Q: A tyrosine stands where a strand of the target turns into a loop, just ahead of an aspartate, a serine, a valine and a leucine. That site belongs to an inhibitor I9 domain-containing protein from Agaricomycetes.

The target: MSTQSTACIVVFKDHATQDQIDRYAEQINGGGGAVTARYDSVLKGFAATLTASQLQSFQGDDIIQYIEPDQVITIAPPGSDVQ

The starting nanobody: QVQLVESGGGLVQAGDSLRLSCAASGRTDSIRLVAWFRQAPGKEREFVAAILWRAGIAYYADSVRGRFTISKDNAKNTVNLRMNSLKSEDTAIYYCAAAVRFPRDSGFGPDGWDYWGQGTQVTVSS

Co-folded model of the target and the binder:
């Protein structure tokens, strides 16, 4: 069983209903991931940690518009200032 | 380590259009979202529009939907706000803001944004 999880932002299409979004949140929380924040005003979606299988499955779902990593892009690697 | 510079503000009549620009420089690869905020005299800074930096998907406050369009020019690392059908209540200082991670506030309030420009004044006379 994979224990690796990826922090992601999951964005739903405009026609997604709240019931549909809630079911995804329940699947995540019940399946080894965790929903960490909900967006229900400016955009429809949530921040979540997803297992690898959840991430792969959700990327194929018609109701999901966009998934991206929820990680701060860090400073350039050591030695990045090589001239 | 992101710098934002707004331009395009001015004095216009109600019903006119304006285009604001926000030029981003520095570590622009770290940006996840860019938004426009505005602050009218005596009011708090409020969300206007946002764009997902990579995907280009736009979101709007209800008060500007259908009148304002946010877009990104990838070649110039510039985010534009086209403001049509301007009203006197659109008078404000407009700020560009960038976030390096998604804001925690679902209403996209100002506290979750990492970098801010100096602002550009838009004045709409009736």
């Amino acid at each position: 069983m994979s224990t690796q999880s990826t922090a992601c932002i999951v964005v739903f299409k405009d026609h997604a209903t709240q019931d549909q979004i809630d079911r995804y949140a329940e699947q995540i929380n019940g399946g080894g991931g965790a929903v960490t924040a909900r967006y229900d005003s400016v955009l429809k979606g949530f921040a979540a940690t997803l297992t690898a299988s959840q991430l792969q499955s959700f990327q194929g779902d018609d109701i999901i518009q966009y998934i991206e990593p929820d990680q701060v892009i860090t400073i350039a690697p050591p030695g990045s200032d090589v001239q | 380590q992101v710098q934002l510079v707004e331009s395009g503000g001015g004095l216009v009549q109600a019903g006119d259009s304006l285009r604001l620009s926000c030029a981003a420089s520095g570590r622009t690869d770290s940006i996840r979202l860019v938004a426009w905020f505005r602050q009218a005299p005596g009011k708090e800074r409020e969300f206007v529009a946002a764009i997902l930096w990579r995907a280009g998907i736009a979101y709007y406050a209800d008060s500007v939907r259908g009148r304002f369009t946010i877009s990104k020019d990838n070649a110039k690392n510039t985010v534009n706000l086209r403001m049509n059908s301007l009203k006197s209540e659109d008078t404000a200082i407009y700020y560009c803001a960038a976030a390096v991670r998604f804001p925690r506030d679902s209403g996209f309030g100002p506290d979750g944004w990492d970098y801010w420009g100096q602002g550009t004044q838009v004045t709409v006379s009736s």

Numbering is sequential along each chain, not an antibody scheme. How does the binder sit?

A: Its CDR3 lies along the target's Y39 to L43 loop, CDR2 meets target Q65 and Y66, and R32 in CDR1 forms a salt bridge with target E68. All structures and outcomes here are computed predictions, and real binding may differ.

Q: In the first trial, do F102W and G107R favour binding or disfavour it?

A: They strongly favour predicted binding, and become the running best. In CDR3, F102 rests against target I9 and E68; the larger W102 also reaches target Y39 and L43 and hydrogen-bonds to E68. R107, like the glycine, only grazes the target. Tryptophan looks the likelier cause, but neither edit is isolated.

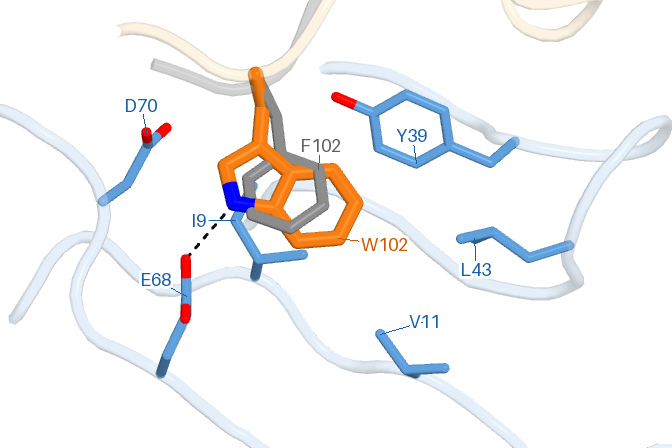
F102W near target I9, Y39, L43 and E68, with the old side chain gray, the new one orange and target residues blue. The close-ups each come from a single predicted structure, whose polar contacts are dashed; the text goes by what most predictions agree on, which may be fewer bonds.

Q: Is the I57L, Y59G variant worse at binding than the running best?

A: Yes, it is predicted to be worse, and is set aside. In CDR2, L57 trades target Y66 for V11, while glycine removes the ring covering target V42 and L43. New hydrogen bonds to that loop's backbone apparently fail to compensate.

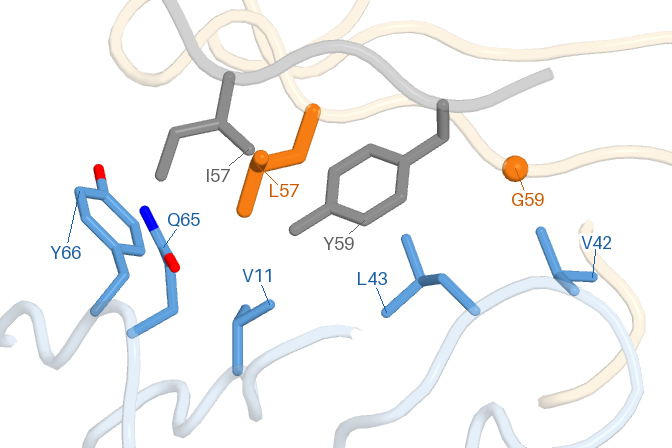
I57L and Y59G with target V11, V42, L43, Q65 and Y66.

Q: Should I expect V100T, W102F, S106D and R107G to leave binding intact, or change it?

A: Expect a large change for the worse. Both earlier edits are undone, and F102 keeps only target I9. D106 rearranges the hydrogen bonds to the target loop, while position 100 has no lasting contact either way.

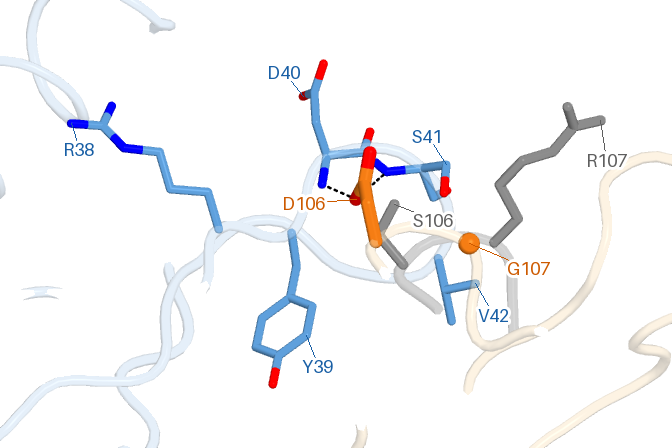
S106D and R107G beside target R38 to V42.

Q: Weaker or stronger: the binder with F108L?

A: Weaker, in the model. F108 in CDR3 covers target Y39, V42 and L43; the smaller leucine misses L43. The binder moves, and its W102 loses target Y39 and L43, suggesting that the ring supports this arrangement.

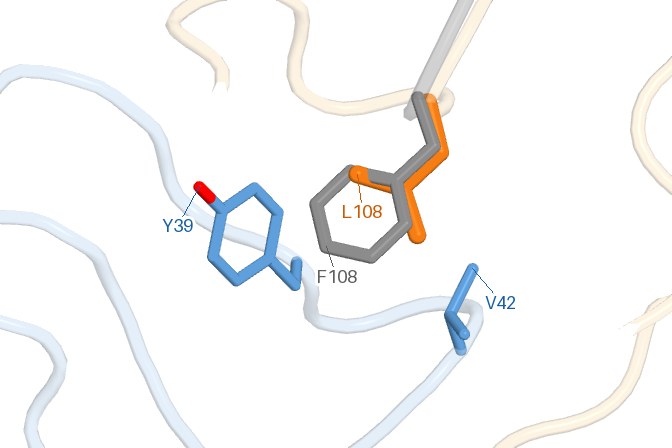
F108L near target Y39 and V42, with the old binder overlaid on the new pose.

Q: Do L52F, Y59W, V100L and F108Y improve binding?

A: No, predicted binding is much worse, with no reliable placement of the binder. L52 previously met target Y66, while Y59 and F108 shared target V42 and L43. Enlarging all of these may crowd the interface, but no single edit can be blamed.

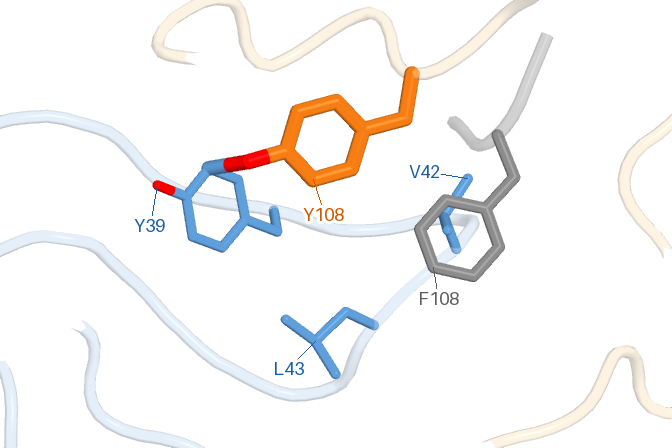
F108Y with target Y39, V42 and L43.

Q: D105I with S106D: good idea or bad idea for binding?

A: Bad idea here; predicted affinity drops sharply. In CDR3, S106 hydrogen-bonds to target D40 and V42. D106 retains a bond to D40's backbone but brings negative charges together, which may be costly. I105 merely brushes target Y39.

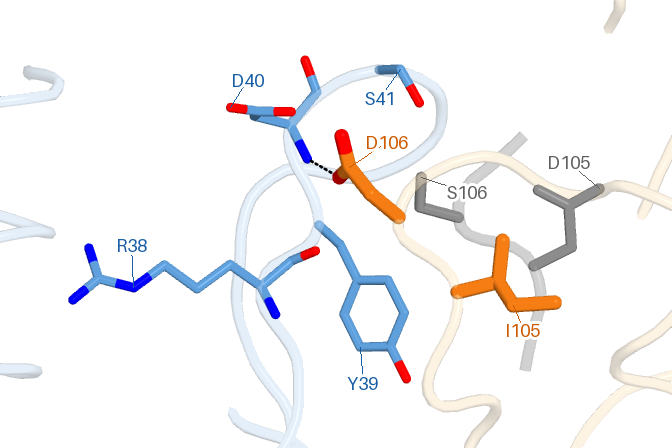
S106D and D105I beside target R38 to S41.

Q: Does R27I favour binding or disfavour it?

A: Neither, the prediction suggests, so the running best stands. This CDR1 position makes no lasting target contact as arginine or isoleucine.

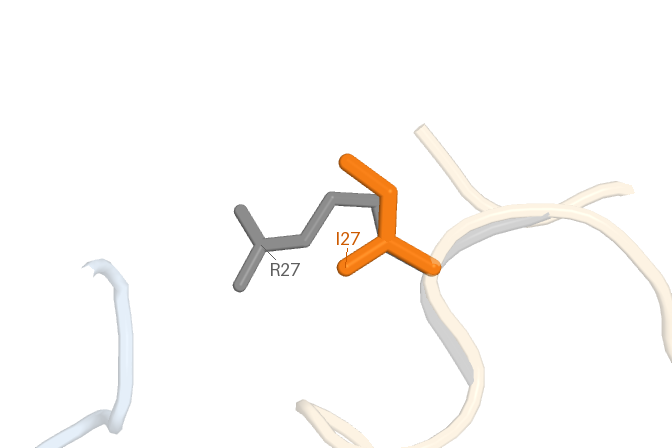
R27I, with the old binder overlaid on the new pose and no target residue close enough to draw.

Q: Is the R32T, W102R, R107I, F108Y variant worse than the running best?

A: Yes, far worse by prediction, and its position is uncertain. It gives up both R32's salt bridge and W102's hydrogen bond to target E68, along with tryptophan's broad nonpolar face, though the individual costs cannot be separated.

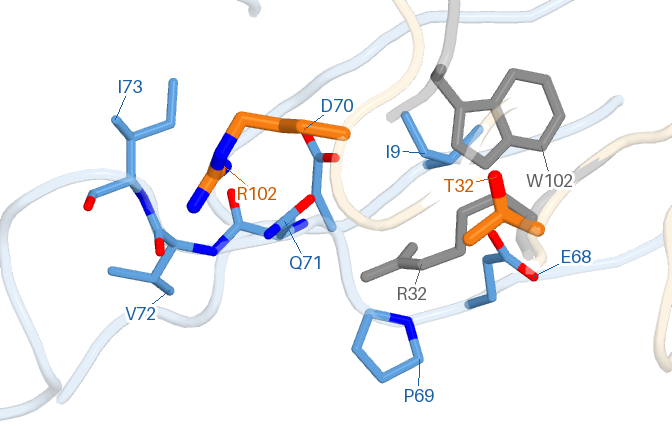
W102R and R32T overlaid on the earlier pose, near target I9 and E68 to I73.

Q: Should I expect S106D and F108L to leave binding intact, or change it?

A: Expect it to worsen greatly. D106 again sits near the like-charged target D40, and L108 holds only target V42, losing Y39 and L43. The binder resettles, its R32 switching from target E68 to D70.

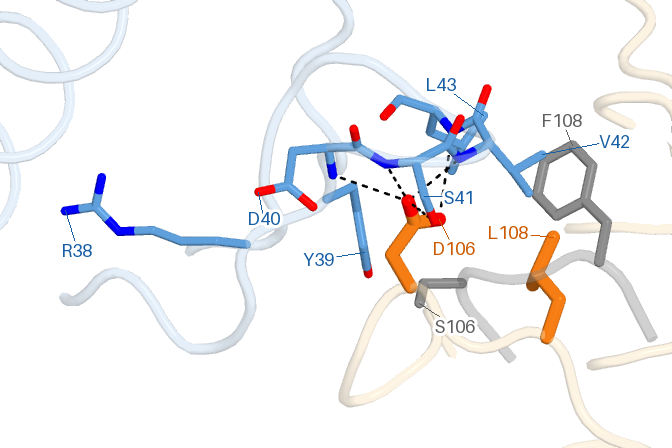
S106D and F108L along target R38 to L43.

Q: Weaker or stronger: the binder with R104E?

A: Predicted weaker. R104 in CDR3 has no lasting contact, and glutamate just skims target A37. The charge reversal may act indirectly: the binder shifts, R32 swaps target E68 for D70, and I57 leaves target Q65.

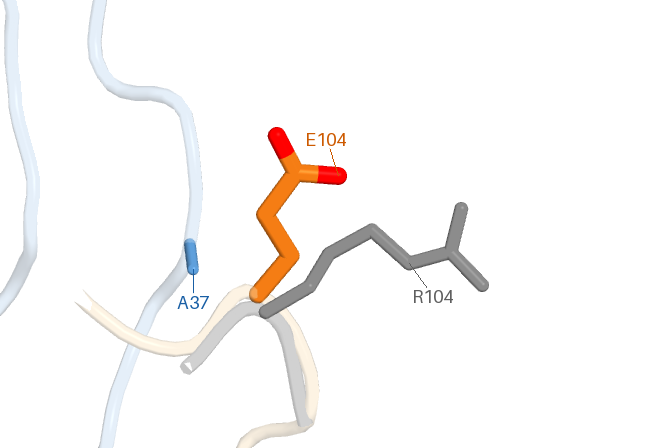
R104E near target A37, with the old binder overlaid on the new pose.

Q: Do L52W, R54H, S106R and R107F improve binding?

A: No, computed binding falls steeply, and no dependable complex emerges. Large side chains replace L52 against target Y66 and the small S106 against the target loop, so crowding is plausible. R54 and R107 had only glancing contacts.

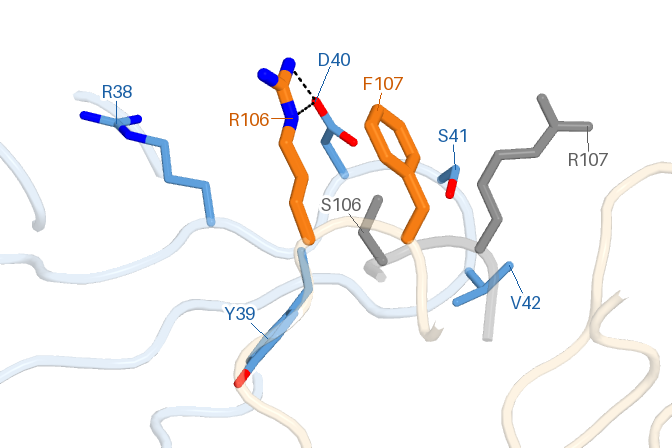
S106R and R107F beside target R38 to V42.

Q: L52F with R107K: good idea or bad idea?

A: Bad idea; modelled binding drops. F52 adds target I9, V11 and L43 to Y66, while K107 remains peripheral. However, binder R32 loses target E68 and P69, and W102 loses target Y39. Extra contact in one place may displace it elsewhere.

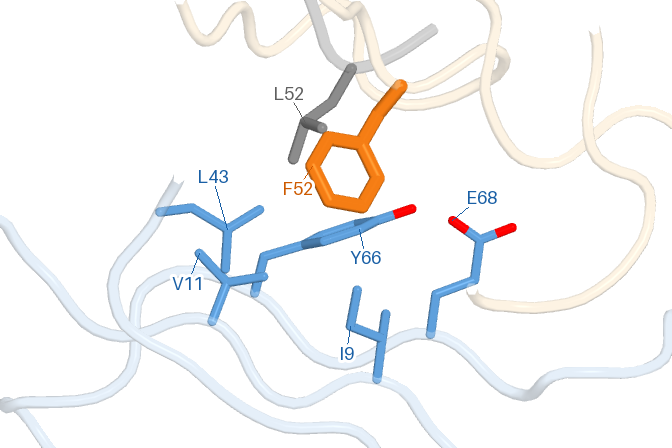
L52F among target I9, V11, L43, Y66 and E68.

Q: Does D105I alone favour binding or disfavour it?

A: It heavily disfavours predicted binding, leaving the binder without a trustworthy position. D105 has no lasting target contact, so contacts do not explain this; it might help shape this version of CDR3.

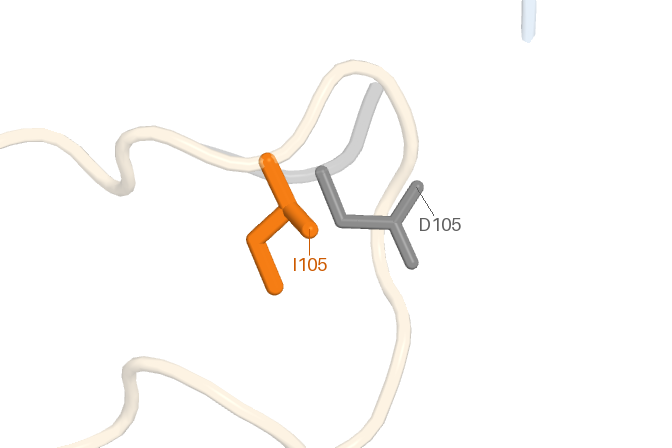
D105I overlaid on the earlier pose, with no target residue close enough to draw.

Q: Is the Y59G, R104E, D105I, S106D variant worse than the running best?

A: No, it is predicted to be better, and all four edits carry forward. The binder repositions. E104 meets target T36, I105 brushes target A37 and Y39, and D106 hydrogen-bonds to target R38's backbone rather than sitting by D40. G59 largely releases target V42 and L43, while binder Y60 bonds to V42 backbone to backbone. Binder R32 moves to target D70. Each edit has appeared in a losing variant, so they seem to work jointly.

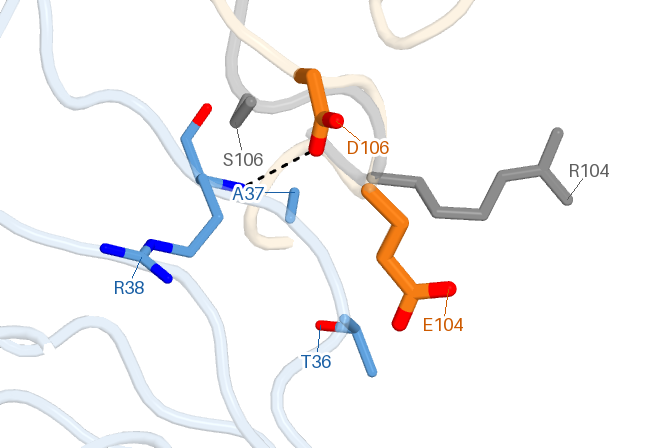
S106D and R104E near target T36, A37 and R38, with the old binder overlaid on the new pose.

Q: Should I expect R32Y to leave binding intact, or change it?

A: Expect a severe loss, with the binder's placement unresolved. R32 pairs with target D70 and lies against Q71. Tyrosine cannot form that salt bridge, so the positive charge probably matters.

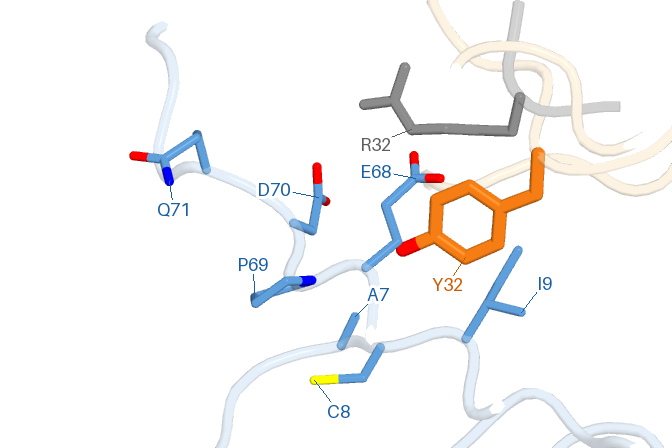
R32Y near target I9 and E68 to Q71.

Q: Weaker or stronger: the binder with R101M and R107I?

A: Weaker, as modelled. Position 101 only grazes target D70 either way. R107 now forms a backbone hydrogen bond with target R38; I107 instead leans on target Y39 and V42. Binder D106 also loses target R38, so hydrophobic contact may come at the expense of backbone pairing.

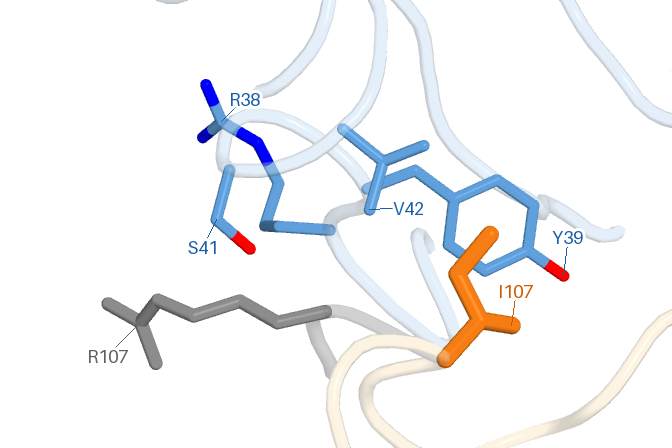
R107I with target R38, Y39, S41 and V42.

Q: Does F108L improve binding on the current running best?

A: Yes, predicted binding improves, and the edit is kept. Leucine now reaches target Y39, V42 and L43, just as phenylalanine does. Binder L52 gains target L43, and R101 settles against target D70. The smaller side chain, unhelpful earlier, may let this arrangement fit more closely.

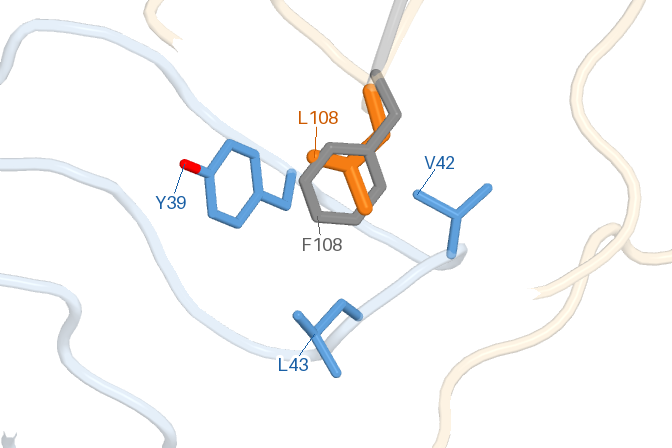
F108L against target Y39, V42 and L43.

Q: L52M, R54G, P103N and L108D: good idea or bad idea?

A: Bad idea; predicted affinity falls a long way as the binder shifts. M52 exchanges target I9 for V11, G54 forfeits a salt bridge to target E68, and N103 lacks proline's backbone bond to target Y39. D108 leaves the hydrophobic patch, bonding to target S41 beside the like-charged D40. Any of these could contribute.

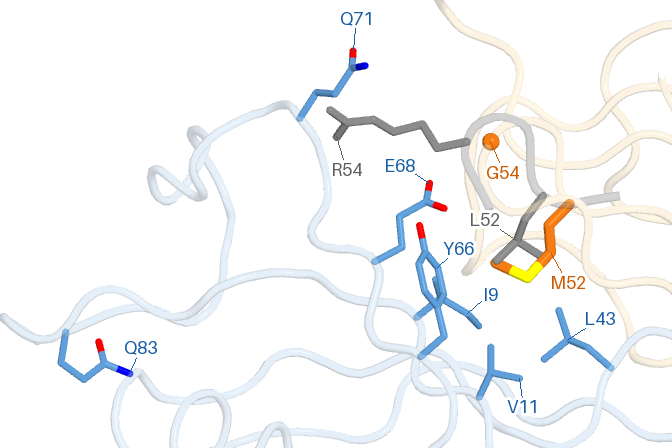
L52M and R54G near target I9, V11, L43, Y66 and E68.

Q: Which design is best overall?

A: The one carrying Y59G, F102W, R104E, D105I, S106D, G107R and F108L. It is predicted to bind far better than the start, with a confidently modelled interface.

Its sequence: QVQLVESGGGLVQAGDSLRLSCAASGRTDSIRLVAWFRQAPGKEREFVAAILWRAGIAGYADSVRGRFTISKDNAKNTVNLRMNSLKSEDTAIYYCAAAVRWPEIDRLGPDGWDYWGQGTQVTVSS

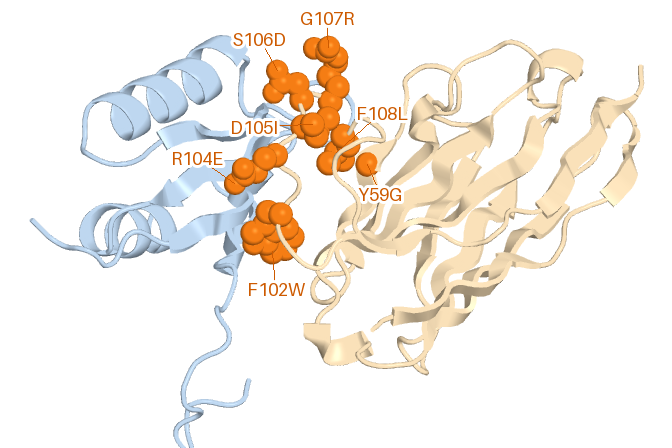
The final complex, target pale blue and binder pale orange, with side chains that differ from the start as orange spheres.

Q: What does this target want from a binder?

A: The predictions favour nonpolar cover for its hydrophobic surface: tryptophan at binder 102 over target I9, leucine at 52 against target I9, L43 and Y66, and, in the final arrangement, leucine at 108 against target Y39, V42 and L43. They favour positive charge opposite its acids, with binder R32, R54 and R107 pairing with target D70, E68 and D40 respectively. Binder Y60, R65, P103, D106 and R107 hydrogen-bond to the target backbone between R38 and V42.

Variants that remove R32, enlarge position 52 or place an aspartate beside target D40 fare poorly, though most carry other edits too. The predictions favour treating binder positions 59 and 104 to 108 together, since an edit that hurts in one arrangement can suit another.